The target was an acyltransferase from Enterobacterales, possibly a single domain of the protein.

Target sequence: EFLPNTRISNSAVVFARERLDVEDHVFIGHFSVLDATYGLRIGEGCQIGFFTGVFTHSSHAAIRLYGREYVNVPHKQAYFTAPVEIGRYCFIGAHATLLPGTRLGKGSVVSAYSLVQG

Starting antibody Fv: VH: QVQLVQSGAEVKKPGASVKVSCKASGYTFTDHRMNWVRQAPGQGLEWMGWINARFESTNYAQKVQGRVTMTADTSTSTAYMDLRSLRSDDTAVYYCARASGGPYSNKPGGLDVWGQGTTVTVSS VL: DIVMTQTPLSLSVTPGQPASISCKSSQSLLNDNGKNSLYWYLQKPGQPPQLLIYEASNRASGVPDRFSGSGSGTDFTLKISRVEAEDVGIYYCMQNKYKKATFGQGTKVEIK

Predicted structure:
């Protein structure tokens, strides 16, 4: 249940919706992916453009560590998980990608096609 | 052991302000919203609002909007409720109560731990 | 605001007999995830409230099996299968579906 003035496109994909905390007056554009698996907070008044990716986990290092054994390891080391926090009144440009652990302060602007980490 | 300990009783005159503290222990303070609930003598429970200390966000009941400020000091794990322009009908026991839902949960959850209450009396 | 209406407002019960308290909301409390944002509390005399039931039907930790919650949408019920002396107090339902909570008026349960 989103607040009355928040609009999330019906083409956006949300993972682990129970861990997605979105304030009011938020707009999330078409074809965006919101991975809340390890916690995603979006502050009041944010606008998130089309085709954005917000990710709270990554296997990029784990693939390198385990190689061909990756699929056979039940509890993988180097499997990065961290929440993403987007402060109030942020603008996220189209095709931007926010990696696990990203913390955007109030009023941040992320340019189109940007990759953000930290 | 999770515990919420509140400041002591207060007597105030109409027009004054009161600030009640709620010190949390036994859990990660920023993982849970802190709610404030009051109860006038012989009356039921009335929710006043909550603060999410992790994001410094608040949500207030309409009846007290404009007169209340909820704050938190994460370095001391203490939540505060400041109620201004007091009236005689603000006389109540004020409780802090922890919401069970985590900091990223879109549901606050139930109020699973309560402080002992702080009596605030507003009289001339 | 979502209005919560409890009935009855007062209950006098012979020890060992069942008790039932109704809570009705002015709007549906059922969320997209299939759970209800409905909670039950007991306030024993001289004490702060304590959580009994979360999400309409789940007992909180340490709550005896004689307490059960049921219902969905707008109509909810708290049942005590056999009332004991320690169950005396005021029972409240609460909703917080849109992150703003409201309580019912309370139901005082006494032993005859």
């Amino acid at each position: 249940e989103f607040l009355p003035n928040t609009r999330i496109s019906n083409s956006a994909v949300v993972f682990a919706r129970e861990r997605l905390d979105v304030e009011d007056h938020v707009f999330i554009g078409h074809f965006s992916v919101l991975d809340a698996t390890y916690g995603l907070r979006i502050g009041e008044g944010c606008q998130i453009g089309f085709f954005t990716g917000v990710f709270t986990h990554s296997s990029h290092a784990a693939i390198r560590l385990y190689g061909r054994e990756y699929v056979n390891v039940p509890h993988k080391q180097a499997y990065f998980t961290a929440p993403v926090e987007i402060g109030r009144y942020c603008f996220i440009g189209a095709h931007a990608t926010l990696l696990p652990g990203t913390r955007l302060g109030k009023g941040s602007v992320v340019s189109a096609y940007s990759l953000v980490q930290g | 052991q999770v515990q919420l300990v509140q400041s002591g009783a207060e007597v105030k005159k109409p027009g004054a302000s009161v600030k009640v503290s709620c010190k949390a222990s036994g859990y990660t303070f920023t993982d849970h919203r802190m709610n404030w609930v009051r109860q006038a003598p012989g009356q039921g429970l009335e929710w006043m609002g909550w603060i999410n200390a992790r994001f410094e966000s608040t949500n207030y009941a309409q009846k007290v909007q404009g007169r209340v400020t909820m704050t938190a000091d994460t370095s001391t794990s203490t939540a505060y409720m400041d109620l201004r322009s007091l009236r005689s009908d603000d006389t109540a026991v004020y409780y802090c109560a922890r919401a069970s839902g985590g900091p990223y949960s879109n549901k606050p959850g139930g109020l699973d731990v309560w402080g002992q209450g702080t009596t605030v009396t507003v009289s001339s | 605001d979502i209005v919560m209406t409890q009935t009855p407002l007062s209950l006098s019960v012979t020890p060992g007999q069942p008790a039932s308290i109704s809570c009705k909301s002015s709007q549906s409390l059922l969320n997209d995830n299939g759970k209800n944002s409905l909670y039950w509390y007991l306030q024993k005399p001289g004490q702060p409230p304590q959580l009994l039931i979360y999400e309409a039907s789940n007992r909180a930790s340490g709550v005896p099996d004689r307490f059960s919650g049921s219902g969905s949408g707008t109509d909810f019920t708290l049942k005590i299968s056999r009332v004991e002396a320690e169950d005396v107090g005021i029972y409240y339902c609460m909703q917080n579906k849109y992150k703003k909570a409201t309580f019912g008026q309370g139901t005082k349960v006494e032993i005859k």

The site was a patch of strands and loops, rich in charged residues. Binder residues carry H: or L: for the heavy or light chain, numbered sequentially along each; unprefixed residues are the target's. All structures and binding effects here were computed, and only experiment could confirm them.

In the starting model, H:Tyr104 lay against Gly39, Leu40, Arg41, Pro83 and Glu85, with H:Phe55 also resting on Arg41 and Glu85. Salt bridges joined H:Arg33 and L:Lys99 to Asp21, H:Arg54 to Glu85, and L:Asp32 to Arg17. This design was the first template, the running best on which each round was built.

Round 1 changed H:Asn52 to Leu and L:Asn31 to Leu, and computed binding went down. These CDR-H2 and CDR-L1 asparagines had only grazed Arg41 and Glu1, respectively. The variant could not be placed reliably, and such light contacts did not explain the loss.

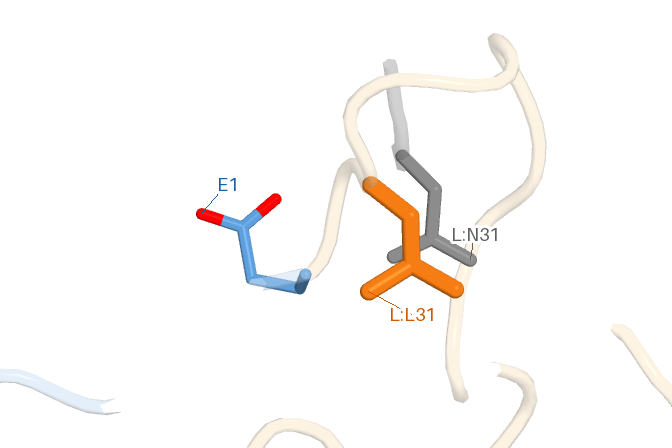
L:Asn31 to Leu near Glu1, with the old side chain gray, the new one orange and the target blue. Only one of the repeated predictions is pictured each time, with dashes for its possible hydrogen bonds; the text counts only contacts that most of the models share.

Round 2, H:Phe55 to Ile with H:Tyr104 to His, gave a poorer predicted binder. Both original rings had leaned on Arg41 and Glu85. No dependable pose emerged, but a branched aliphatic group and a smaller, more polar ring probably covered that surface less well.

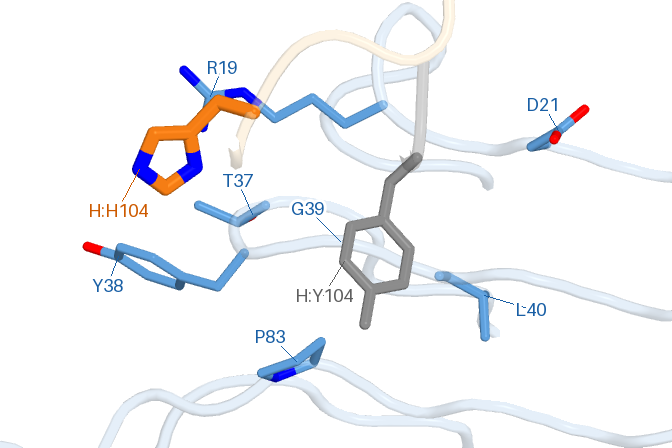
H:Tyr104 to His, overlaid on the template's pose, near Gly39, Leu40 and Pro83.

With H:Pro103 to Ile and L:Asn31 to His, round 3 scored below the template. The CDR-H3 proline had merely brushed Asp21, as the asparagine had Glu1. The new contacts were uncertain, though losing proline's rigidity may have unsettled the loop beside H:Tyr104.

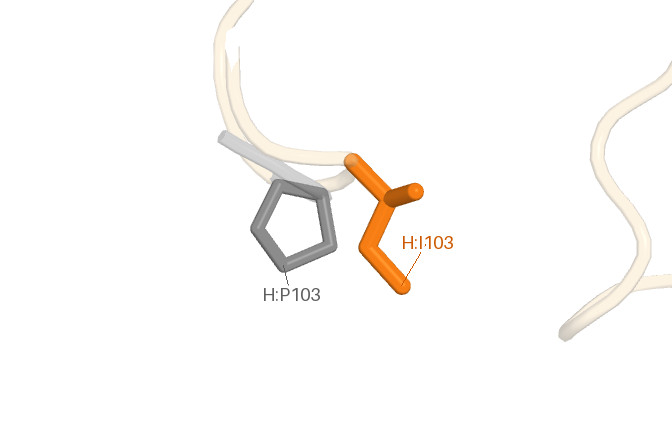
H:Pro103 to Ile, with no target residue close enough to show.

Round 4 took H:Phe55 to Asp and H:Tyr104 to Glu, and the result was expected to be a weaker binder. Its position on the target was unresolved. Acids might seem suited to Arg41, but they gave up the rings' packing surface and would have risked repulsion from Glu85.

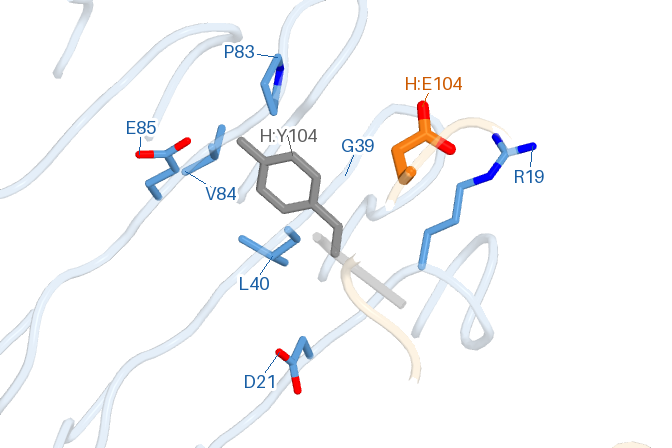
H:Tyr104 to Glu, overlaid on the template's pose, among Asp21, Leu40, Pro83 and Glu85.

In round 5, L:Asn31 to Arg and L:Tyr98 to Ser sent computed binding down. The CDR-L3 tyrosine had rested against Glu1, a contact serine would struggle to reach. Arginine could in principle have paired with Glu1, but there was no trustworthy model to show it doing so.

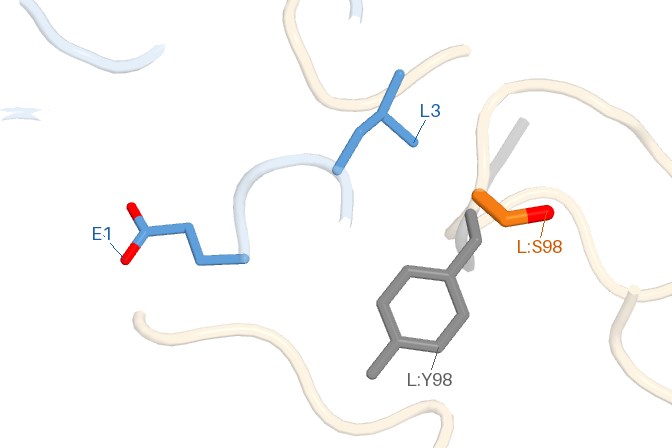
L:Tyr98 to Ser beside Glu1 and Leu3.

Round 6 combined H:Glu56 to Asp with H:Tyr104 to Phe, and computed binding went up. Neither acid at H:56, in CDR-H2, touched the target consistently. H:Phe104 lost the tyrosine's hydrogen bond to Glu85 but kept its packing and gained a backbone-to-backbone hydrogen bond with Asp21. H:Arg33 also no longer crowded the like-charged Arg41. The ring thus seemed to matter more than its hydroxyl, and both changes entered the template.

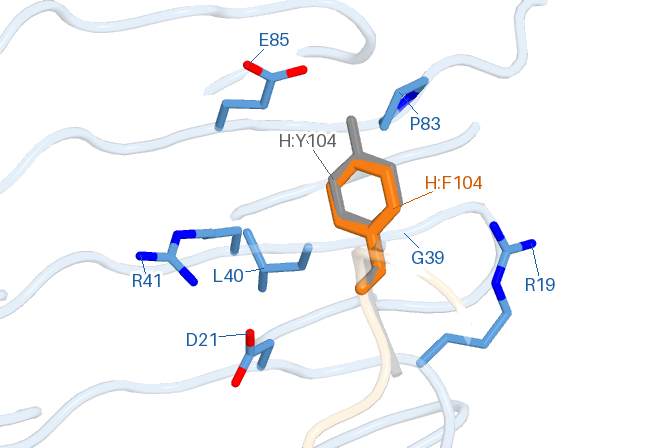
H:Tyr104 to Phe among Asp21, Gly39, Leu40, Arg41, Pro83 and Glu85.

H:Ser105 to Pro and L:Lys97 to Arg, in round 7, scored far below that template. The serine had lightly touched Glu18 and Asp21, while the CDR-L3 lysine had lain against Glu1. With no credible pose the cause stayed open, although proline removes a backbone NH and could have distorted CDR-H3.

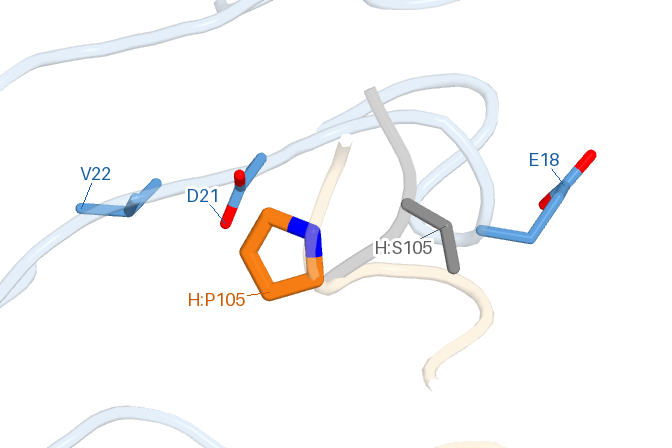
H:Ser105 to Pro, overlaid on the template's pose, near Glu18, Asp21 and Val22.

Round 8 made H:Ser105 to Ala and H:Asn106 to Ser, producing a better predicted binder. Alanine kept the same faint contacts. H:Asn106 had packed against Asp21 and hydrogen-bonded to the backbone of Glu1 and Val22; H:Ser106 instead settled against Glu18, bonding backbone to backbone. H:Phe104 lost its bond to Asp21, while H:Ser57 gained one to Arg41 and L:Lys99 one to the Val22 backbone. Smaller side chains perhaps let CDR-H3 sit more comfortably along the Glu18 loop. Both were kept.

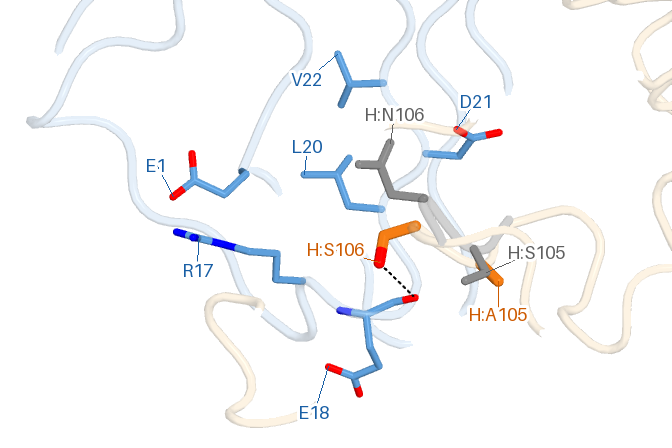
H:Asn106 to Ser and H:Ser105 to Ala near Glu18, Asp21 and Val22.

Round 9 introduced L:Asn31 to Arg and L:Asp32 to Lys, and computed binding went down sharply. L:Asn31 had made no lasting contact, whereas L:Asp32 had formed a salt bridge with Arg17 despite sitting near the acidic Glu1. The variant's pose was indeterminate, but reversing the charge would have forfeited that bridge and could have brought two cations near Arg17.

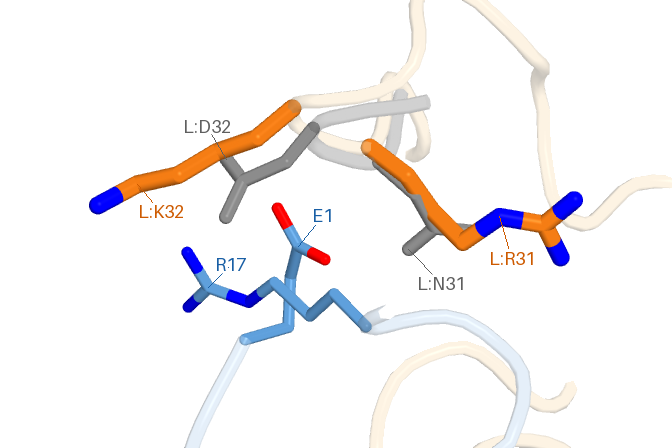
L:Asp32 to Lys and L:Asn31 to Arg near Glu1 and Arg17.

The round 10 variant, H:Asn52 to Leu with H:Phe55 to Tyr, was expected to be a stronger binder. Leucine still only skimmed Asp21, and now Arg41 too. Tyrosine preserved the ring's packing and added a hydrogen bond to Glu85, a plausible source of the gain. Elsewhere, H:Arg33 bridged to Glu23 and L:Lys97 to Glu1, and H:Lys107 bonded to the Glu1 backbone, while the H:Arg54 bridge and H:Ser57 bond disappeared. The pair was carried forward. Leucine's acceptance here cast suspicion on L:Leu31 in round 1, albeit on a different template.

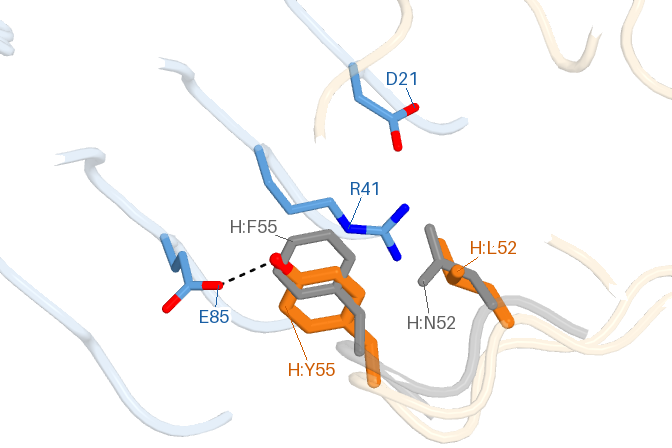
H:Phe55 to Tyr and H:Asn52 to Leu near Asp21, Arg41 and Glu85.

Round 11 paired H:Ala105 to Ser with L:Asn31 to Arg and yielded a much poorer predicted binder, with no reliable placement. Both original residues had been marginal contacts, so little was explained directly. Every variant replacing L:Asn31 had fared badly, however, hinting that it helped shape CDR-L1.

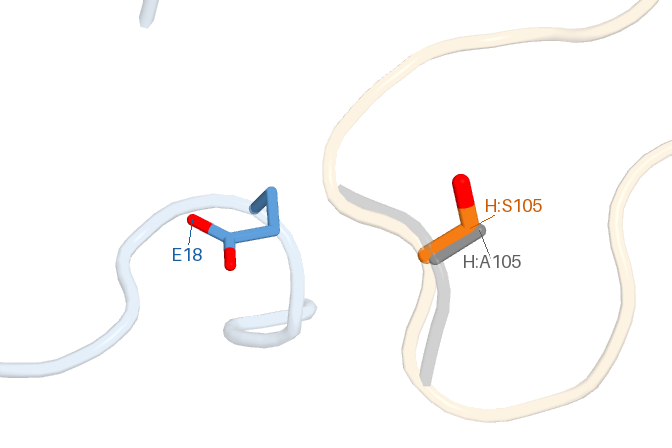
H:Ala105 to Ser beside Glu18.

After H:Phe104 to Trp and L:Asp32 to Leu in round 12, computed binding went down steeply. Tryptophan still covered Gly39, Leu40, Arg41 and Pro83 but lost phenylalanine's contacts with Arg19 and Glu85, suggesting an awkward fit for the larger ring. Leucine stayed against Glu1 but could not form the salt bridge to Arg17. L:Lys97 and L:Tyr98 also lost their polar links to Glu1. Either change could have done the damage.

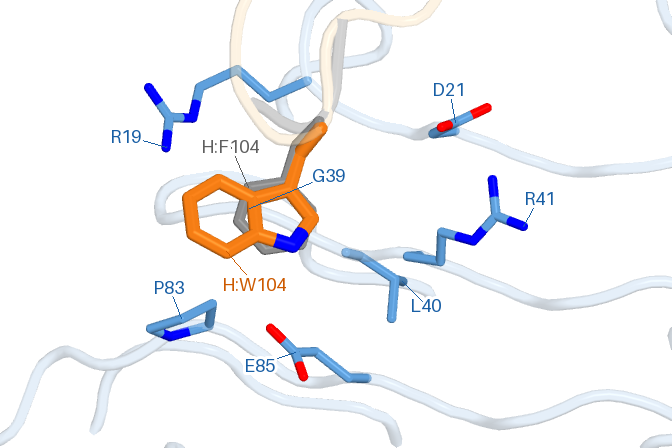
H:Phe104 to Trp among Arg19, Gly39, Leu40, Arg41, Pro83 and Glu85.

Round 13, H:Gly101 to Arg with L:Lys99 to Arg, scored above the template. In CDR-H3, the new H:Arg101 just reached Glu18, where glycine had made no regular contact. In CDR-L3, L:Arg99 retained lysine's packing on Leu3 and bridge to Asp21, and traded the Val22 backbone bond for a bridge to Glu23. Spanning both acids with its broad guanidinium group probably outweighed its closeness to Arg41. H:Arg54 regained Glu85, although H:Lys107 lost its bond to Glu1. Both arginines joined the template.

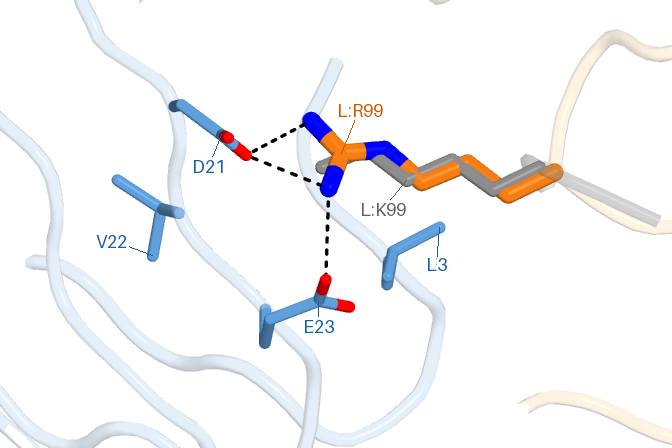
L:Lys99 to Arg near Leu3, Asp21, Val22 and Glu23.

Round 14 tried H:Tyr55 to Phe and L:Arg99 to Leu, which made for a far poorer predicted binder. No convincing pose was found. The changes removed the hydroxyl that had bonded to Glu85 and the charge that had paired with Asp21 and Glu23. Since earlier templates had tolerated H:Phe55, the leucine was the likelier culprit.

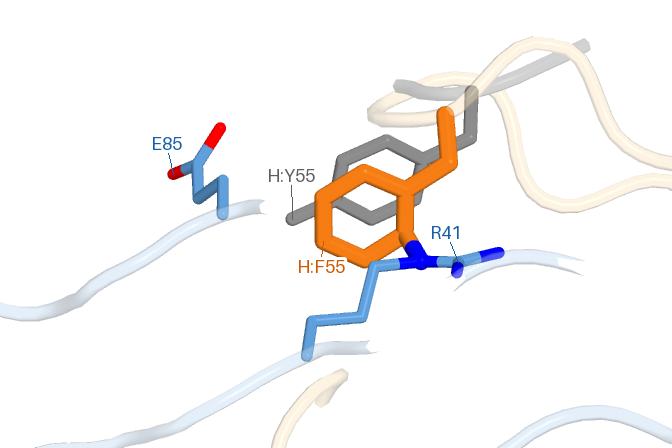
H:Tyr55 to Phe beside Arg41 and Glu85.

In round 15, H:Ala105 to Ser and H:Lys107 to His left computed binding about level, and the template stood. Serine grazed Glu18, Leu20 and Asp21 just as alanine had, while histidine lost lysine's tenuous touch on Glu1. This tolerance of serine pointed to L:Arg31 as the probable problem in round 11.

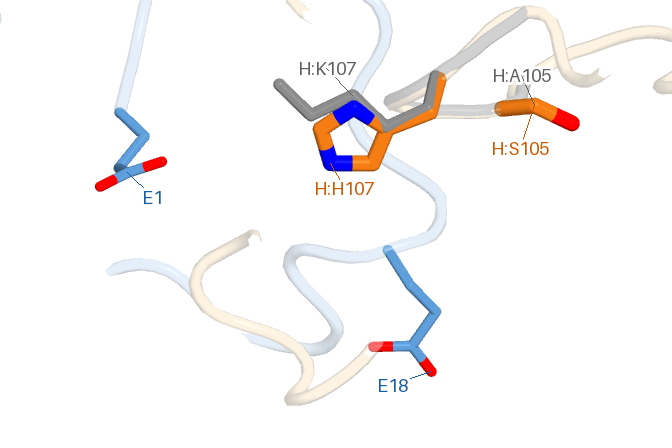
H:Ala105 to Ser and H:Lys107 to His near Glu1 and Glu18.

The best design was therefore that of round 13, carrying H:Leu52, H:Tyr55, H:Asp56, H:Arg101, H:Phe104, H:Ala105, H:Ser106 and L:Arg99. It was expected to be a much stronger binder than the start, though its interface was modelled with only moderate confidence.

Final sequence: VH: QVQLVQSGAEVKKPGASVKVSCKASGYTFTDHRMNWVRQAPGQGLEWMGWILARYDSTNYAQKVQGRVTMTADTSTSTAYMDLRSLRSDDTAVYYCARASRGPFASKPGGLDVWGQGTTVTVSS VL: DIVMTQTPLSLSVTPGQPASISCKSSQSLLNDNGKNSLYWYLQKPGQPPQLLIYEASNRASGVPDRFSGSGSGTDFTLKISRVEAEDVGIYYCMQNKYRKATFGQGTKVEIK

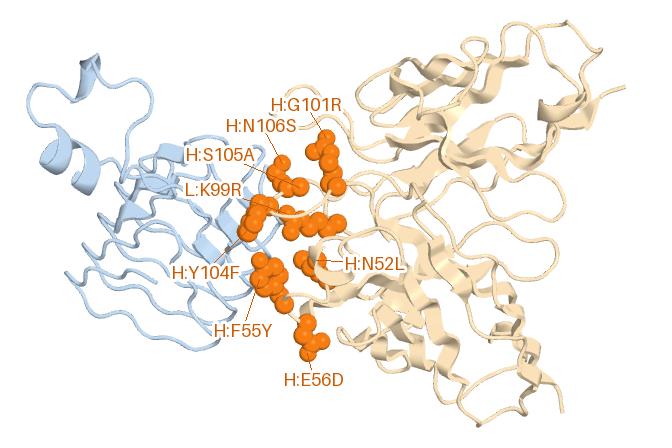
The final complex, with the target pale blue, the binder pale orange and the side chains that differ from the start as orange spheres.

Because changes always came in pairs, individual contributions remained inferences. The predictions favored two aromatic rings around Arg41 and Glu85: Phe at H:104, extending over Arg19, Gly39, Leu40 and Pro83, and Tyr at H:55, offering Glu85 a hydroxyl. They also favored matched charges, with arginines at H:33 and L:99 facing Asp21 and Glu23, another at H:54 facing Glu85, and Asp at L:32 facing Arg17. Small residues at H:105 and H:106 suited the Glu18 loop, and L:Tyr98 supplied packing against Leu3 and Pro4. The changes to avoid, on this computed evidence, were acids or smaller side chains in place of either ring, Trp at H:104, Pro at H:105, loss of the charge at L:32 or L:99, and replacement of L:Asn31, however little it seemed to touch.